# Side-chain requirements for a nanobody against mouse Wdr54

The site considered here on mouse WD repeat-containing protein 54 (Wdr54) poses a problem of mixed chemistry. Basic and acidic side chains lie close together, beside strands rich in leucine and valine. A binder must cover the nonpolar surface while compensating any charged or polar groups that it removes from water.

Target sequence: MFRRERSIPLRSSAAALSNNLSVLQLPARDLTHFGVVHGPSAQLLSAAPEGVPLAQRQLHVKEGAGVSPPLITQVHWCVLPFRVLLVLTSHRGIQMYESDGSVMVYWHALDSGDASSVQAMFARGIAASVHFICVGTCSGRVLVFDIPAKGPNIVLSEELAGHQTPITDIATERAQGQDGVADMVTADDSGVLCVWRSGPEFTLLTRIPGFGVPCPSVQLWQGIVAAGYGNGQVRLYDASTGALHVQISAHARTISALDLAPEVGKLLSAAEDTFVHIWKLNRNPESGSIEVEHCHGECISDTQVCGARFCDPLGSSFAVTGYDLAEILRFGTV

Starting nanobody sequence: EVQLLESGGGEVQPGGSLRLSCAASGFTFSSNDISWYRQAPGKQREWVSTIRSGGYTNYAESVKGRFTISRDNAKNTLYLQMSSLRAEDTAVYYCARYSDYWSLSYDHWGQGTLVTVKP

Here is the predicted structure of the unmutated complex.
């Protein structure tokens, strides 16, 4: 059973963006870092488990000659085998920082060679896959950056073509039982999903067609794609075949966040209908089918949820951001 | 200039108790968060417990209920009271301080004190 805990104040409210809460869990240091976007800035917070803010920092969209609005779409900590980078995507491009946000180590400007439509140029969707950082774009291409163990010699090594509409979200399978190989799912505004396998070149494993609604948020867990849709559905697909296993009418409006506590198989869904739900995923040992049990529902009064994330690997606490809400709400089990 | 000196390690039987100390100098002890870590032979260093400047304490699950962290700001000393010791608690114990919450590593470590729990 979850209870409301102390909130963490924000300097600026959360913007109305899907996936507008990033978390870096640091249990070995008894800390959690949070990232929240508002317009041209991202607020970074370090907090103790009891919710006391310990430190804060702000990042801004890089100044430059570009004509695009200086609006951030996401901020995310990419955890790589030898390195952690903080990545910020915007209408101007991609900024990569050391994990503490203090030093920008890489900048990638979006190509404005066809500058007739400024609003169409943006990056969105960020994930780490082995030693790569993958970032979505408004064209549906996914940029793959090869990240060195140290230093600024980051290289755009590949562009993935699998989507025809803007990327909404990217997620990587967290199980690393295979020799430097990780599966990754990408989602777009038409609801198309692509599953990739990392390697010297990324390989498309599966393409799951859309059904007329966007897919703002995805997760990949134990070969299962969890997708949250603009109509409030959560769907679970087999990552290797694309077959639909489960369809849940989870929310009345657009799902704006999904997260997963992989050690316990808990899925979190959050939506513009002001609800956060927690589900338990299990496999039936006889049939091998995926079963879903509703565990918890939380109404976040007076706000559309923009972001929601578990704050620990066991799924015993989660945090929520809401549109025009100047605090991060926190919930934990007793 | 910054120094952290652990002491109090030794050999103990299962179920026994030990109290570790960490003497600090070269910085304002009372305004810093300080932690205990341990490293068993052939294993990675693992977090044990933290006490913050404001008195908040937290513990790794493996030691919760058996270990108690405390500090004496007048003596610039950190303590770890260990009870109900088990063979898996055998390790070199370190105290550590970090200079900012954004760093992924501590900036100062002690030299360690060995705790051996005999089988």

All structures and outcomes are computed rather than measured, with effects on binding predicted by scoring modelled interfaces. Residues are numbered sequentially along each chain, not by an antibody scheme. Each variant is made from the best design so far, the incumbent, and compared with it.

In the starting model, the binder's second complementarity-determining region (CDR2) engages target Asp30 through Arg52 and Asn58, while framework Tyr37 and Trp47 meet target Ala28. In CDR3, Tyr98 and Ser103 contact target Arg29, and Tyr101, Trp102 and Leu104 rest against the target's strands.

## 1. R52N + W102S

The variant R52N + W102S is a poorer predicted binder than the starting design, which remains the incumbent. Binder Arg52 originally forms a salt bridge with target Asp30 and a hydrogen bond to its backbone. Binder Trp102 lies against target His33, Leu44 to Ser46, Ala55 to Arg57, and Asp100. With both shortened, the nanobody cannot be placed reliably. Losing either the charge or the broad indole ring could be responsible.

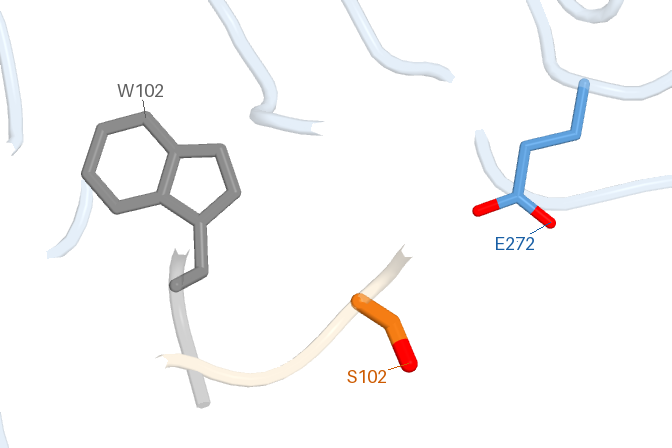
W102S near target Glu272, with the old binder laid onto the new pose, the old side chain in gray, the new one in orange and the target residue in blue. Dashes in these pictures mark polar contacts in a single prediction; the discussion ignores those that don't recur across predictions.

## 2. N58L + S103E + L104Y

Predicted affinity decreases with N58L + S103E + L104Y, and the mutations are discarded. In the incumbent, binder Asn58 hydrogen-bonds to target Asp30, the backbone of binder Ser103 bonds to target Arg29, and binder Leu104 touches target Leu26, Val84 and Ser99. The variant yields no dependable binding geometry. Leucine cannot supply asparagine's side-chain hydrogen bond, and the larger CDR3 residues may crowd the interface, but these effects cannot be separated.

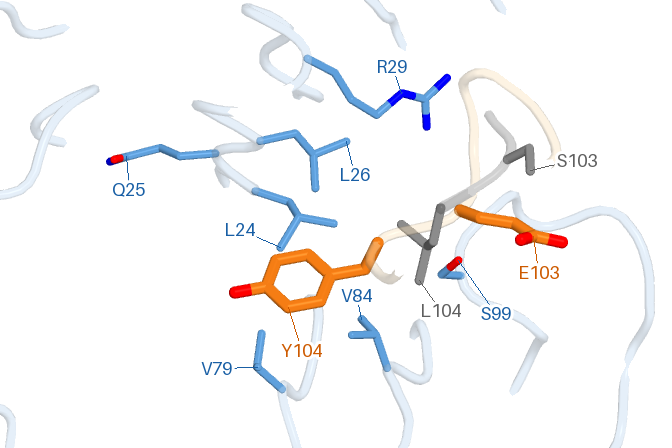
L104Y and S103E with target Leu24, Gln25, Leu26, Arg29, Val79, Val84 and Ser99.

## 3. D33E + S105E + Y106M

D33E + S105E + Y106M is far superior by the score and becomes the incumbent. In CDR1, Asp33 has no stable partner on the target, whereas Glu33, longer by a methylene group, forms a salt bridge with target Arg29. In CDR3, Ser105 only grazes that arginine, and Glu105, like either residue at 106, makes no lasting contact.

The surrounding network also shifts. Binder Arg52 gains a hydrogen bond to the target Arg29 backbone, and binder Tyr56 gains one to target Asp30, while the bonds from binder Tyr37 and Asn58 disappear. Glutamate's extra reach is the most plausible source of the gain, although it is not tested alone.

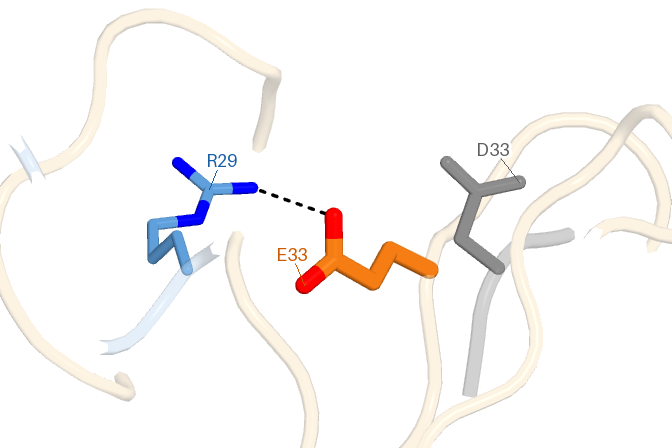
D33E with target Arg29.

## 4. N32Y + Y56R

With N32Y + Y56R the design is inferior by the score, so the incumbent stands. Binder position 32, in CDR1, has no persistent contact in either form. In CDR2, Tyr56 hydrogen-bonds to target Asp30 and leans on Glu50, whereas Arg56 forms salt bridges with both. However, the incumbent's salt bridge between binder Arg52 and target Glu50 is lost. The neighbouring arginines may compete for the same acidic patch, so that the added charge does not repay its desolvation.

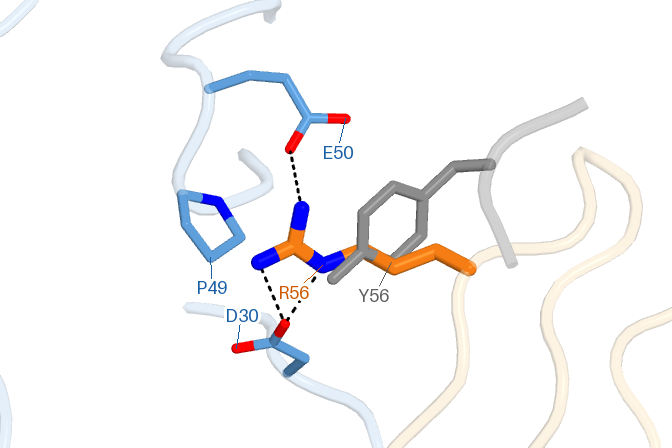
Y56R with target Asp30, Pro49 and Glu50.

## 5. L104S

L104S leaves predicted affinity essentially unchanged, and leucine is retained. Binder Ser104 gives up the contact with target Leu26, still touches Val84, and hydrogen-bonds to Ser99 through both side chain and backbone. The backbones of binder Tyr101 and Trp102 also gain bonds to target His33 and Ser99, respectively. Polar interactions appear to compensate for the lost hydrophobic packing at this CDR3 position.

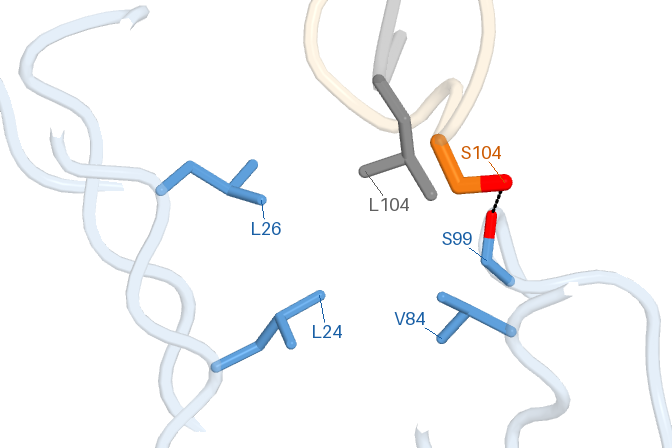
L104S with target Leu24, Leu26, Val84 and Ser99.

## 6. T50H + Y56H

Predicted affinity increases greatly with T50H + Y56H, and both CDR2 mutations are carried forward. Binder Thr50 has no regular contact, but His50 lies against target Arg29. Binder His56 preserves tyrosine's hydrogen bond to target Asp30 and now packs against that residue instead of Glu50. Nearby, binder Asn58 acquires hydrogen bonds to the backbone of target Pro27 and Ala28, and binder Trp47 settles onto Ala28.

Imidazole offers both a flat face and hydrogen-bonding nitrogens in a compact ring, which may let CDR2 fit the target's short helix more closely. The credit belongs to the pair.

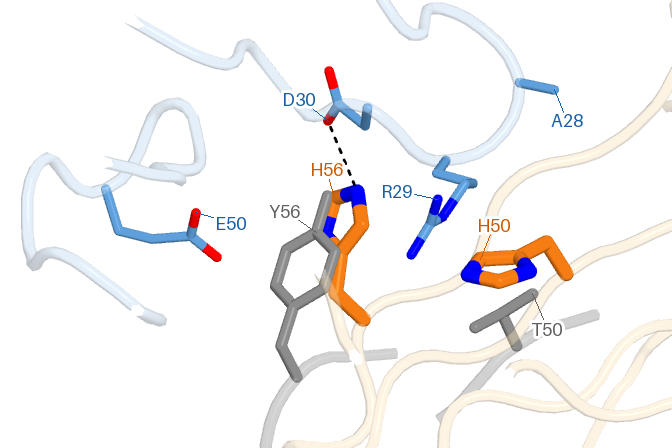
Y56H and T50H with target Ala28, Arg29, Asp30 and Glu50.

## 7. E33D + N58R + Y98I

E33D + N58R + Y98I gives a far poorer predicted binder and is not kept. Shortening binder Glu33 removes its salt bridge with target Arg29. Binder Arg58 exchanges asparagine's bonds to the target backbone for a salt bridge with Asp30, while binder Ile98 still touches target Arg29, as tyrosine does. That arginine also loses its packing with binder His50 and its backbone bond to binder Arg52. The new ion pair apparently cannot make up for the disrupted network around the helix.

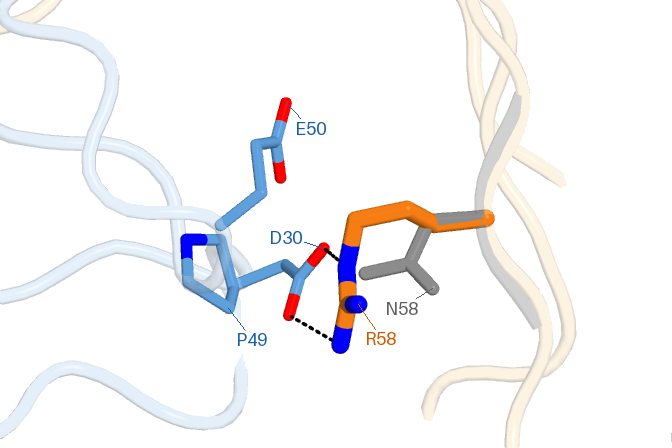
N58R with target Asp30, Pro49 and Glu50, the old binder laid onto the new pose.

## 8. N32Y + Y98W + H108V

By the score, N32Y + Y98W + H108V is about level with the incumbent, which stays. Binder Trp98 rests against target Arg29 just as Tyr98 does, suggesting that either aromatic ring can serve. Binder positions 32 and 108, the latter in CDR3, have no sustained contact before or after mutation.

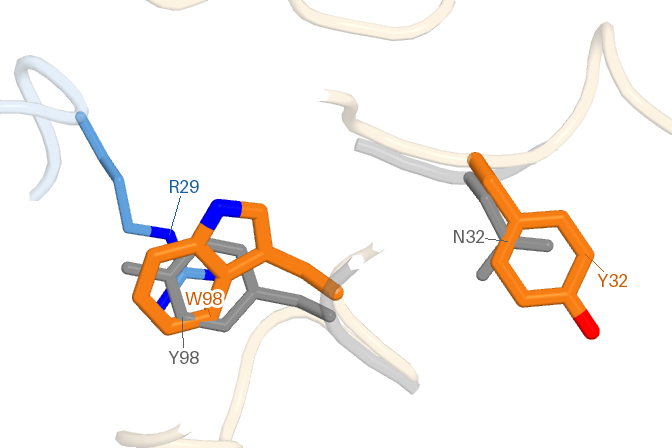
Y98W and N32Y with target Arg29.

## 9. N32Y + H50T + R97A

Predicted affinity decreases sharply with N32Y + H50T + R97A, and the variant is set aside. Returning binder position 50 to threonine removes its packing against target Arg29. Binder Trp47 also loses target Ala28, and the hydrogen bonds from binder His56 to target Asp30 and from binder Asn58 to target Pro27 disappear. This suggests that His50 supports its neighbours. Binder positions 32 and 97 do not engage the target, but removing Arg97 at the base of CDR3 could contribute by altering the loop's shape.

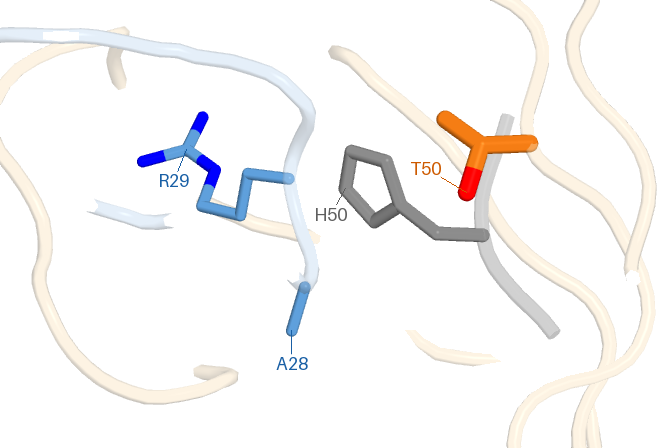
H50T with target Ala28 and Arg29.

## 10. E33W + H50M + W102I

The combination E33W + H50M + W102I is far inferior by the score and is rejected. It replaces the binder carboxylate and imidazole that meet target Arg29, together with the indole that covers the target's strands. The resulting complex is too uncertain for new contacts to be assigned. Tryptophan cannot form glutamate's salt bridge, and isoleucine offers much less surface than tryptophan, so several losses may be compounded.

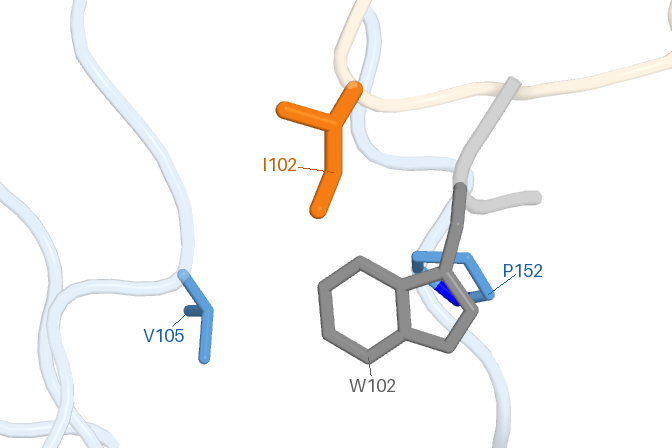
W102I with target Val105 and Pro152, the old binder laid onto the new pose.

## 11. N32Y + G54S + H108V

N32Y + G54S + H108V is a slightly better predicted binder and takes over as the incumbent. None of these positions, in CDR1, CDR2 and CDR3 respectively, holds a stable contact with the target in either design. The contacts do not explain this small gain.

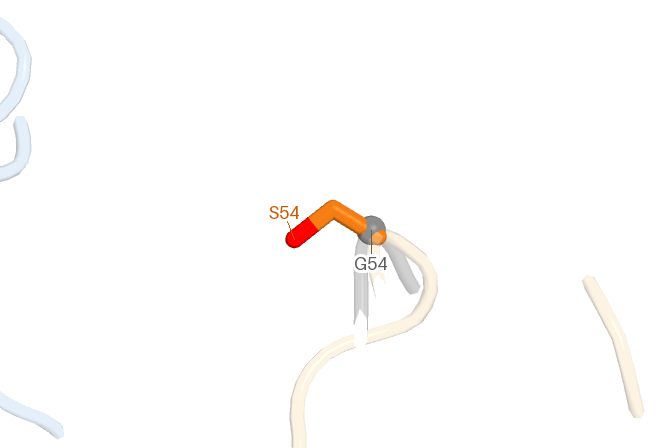
G54S, with no target residue close enough to be drawn.

## 12. I34M + S54G

I34M + S54G makes no appreciable difference to predicted affinity, so the incumbent keeps Ile34 and Ser54. Neither CDR1 position 34 nor CDR2 position 54 engages the target consistently, before or after. Serine at 54 therefore seems dispensable, unless Met34 masks its loss.

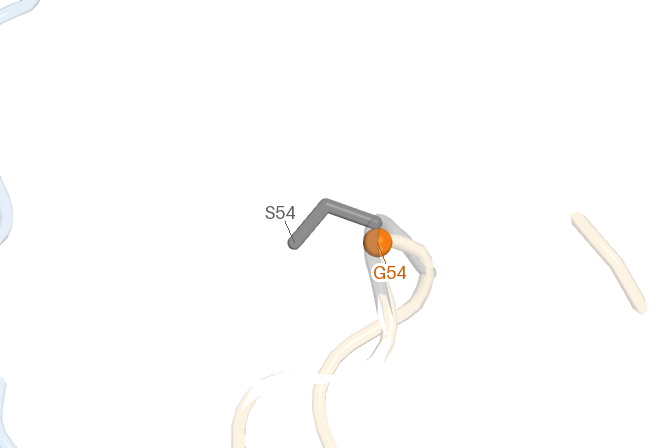
S54G, with no target residue near enough to appear.

## 13. R52Q

The single mutation R52Q is inferior by the score and is not adopted. In the incumbent, binder Arg52 hydrogen-bonds to the backbone of target Arg29 and Asp30 and forms a salt bridge with Glu50. The shorter, neutral glutamine keeps only the bond to Arg29. Binder His56 also loses its bond to target Asp30, as does the backbone of binder Asp100 to target Arg29. Additional packing by binder Asn58 and Tyr101 seems insufficient to replace these polar interactions.

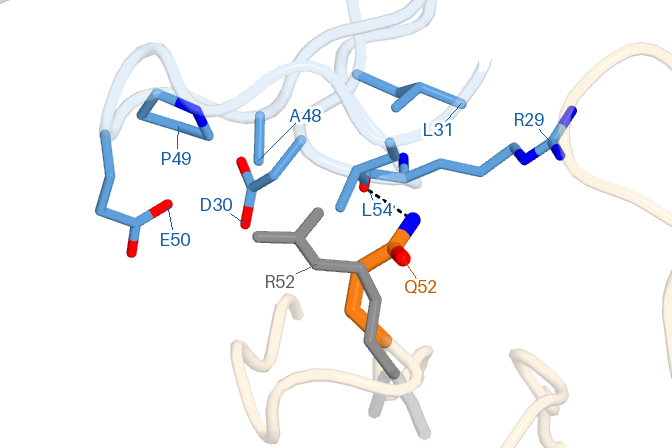
R52Q with target Arg29, Asp30, Leu31, Ala48, Pro49, Glu50 and Leu54.

## 14. R52N

Predicted affinity decreases with R52N, and arginine is retained. Binder Asn52 maintains neither the bonds to the target backbone nor the salt bridge with target Glu50, although binder Tyr101 gains contact with target Leu31. Together with the glutamine result, this suggests that the position needs arginine's length and charged guanidinium group, which a neutral amide cannot imitate.

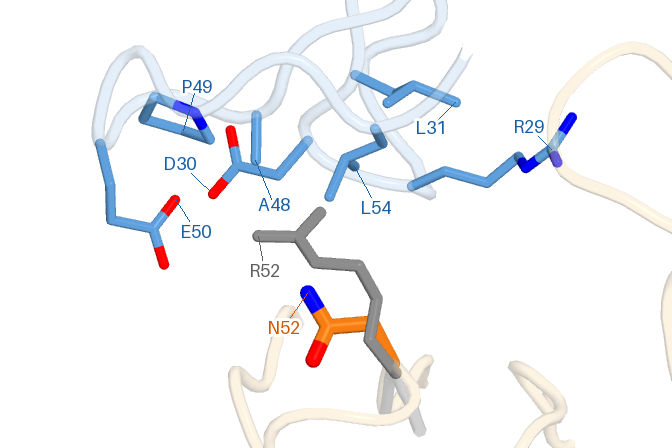
R52N with target Arg29, Asp30, Leu31, Ala48, Pro49, Glu50 and Leu54.

## The resulting design and what the site favors

The best design overall is variant 11, which carries N32Y + D33E + T50H + G54S + Y56H + S105E + Y106M + H108V relative to the start. It is a far better predicted binder than the starting nanobody, and its interface is modelled with confidence.

Final sequence: EVQLLESGGGEVQPGGSLRLSCAASGFTFSSYEISWYRQAPGKQREWVSHIRSSGHTNYAESVKGRFTISRDNAKNTLYLQMSSLRAEDTAVYYCARYSDYWSLEMDVWGQGTLVTVKP

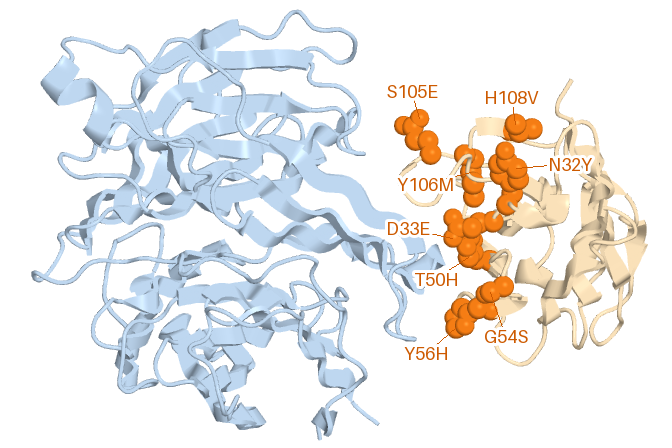
The whole final complex, with the target in pale blue, the binder in pale orange and the side chains that differ from the start as orange spheres.

The predictions favor a binder that surrounds target Arg29. On the nanobody, this means an acid long enough to reach it at position 33, histidine against it at 50, an aromatic ring at 98, and backbone hydrogen bonds from Asp100, Tyr101 and Ser103. For target Asp30 and Glu50, they favor binder Arg52, the preference best supported by single mutations, alongside a compact hydrogen-bonding histidine at 56. Binder Asn58 and Trp47 complete the fit against the target helix.

Over the target's strands, the models favor keeping the broad ring of binder Trp102, although it is only ever replaced alongside other mutations. Binder position 104 is more permissive, accepting leucine for packing or serine for hydrogen bonding.

The predictions disfavor neutral amides at binder position 52. Less directly, the combined mutations argue against shortening Glu33, replacing His50, shrinking Trp102 or adding arginine at 56 or 58. At this site, an additional salt bridge is not expected to help if it displaces the polar network already in place.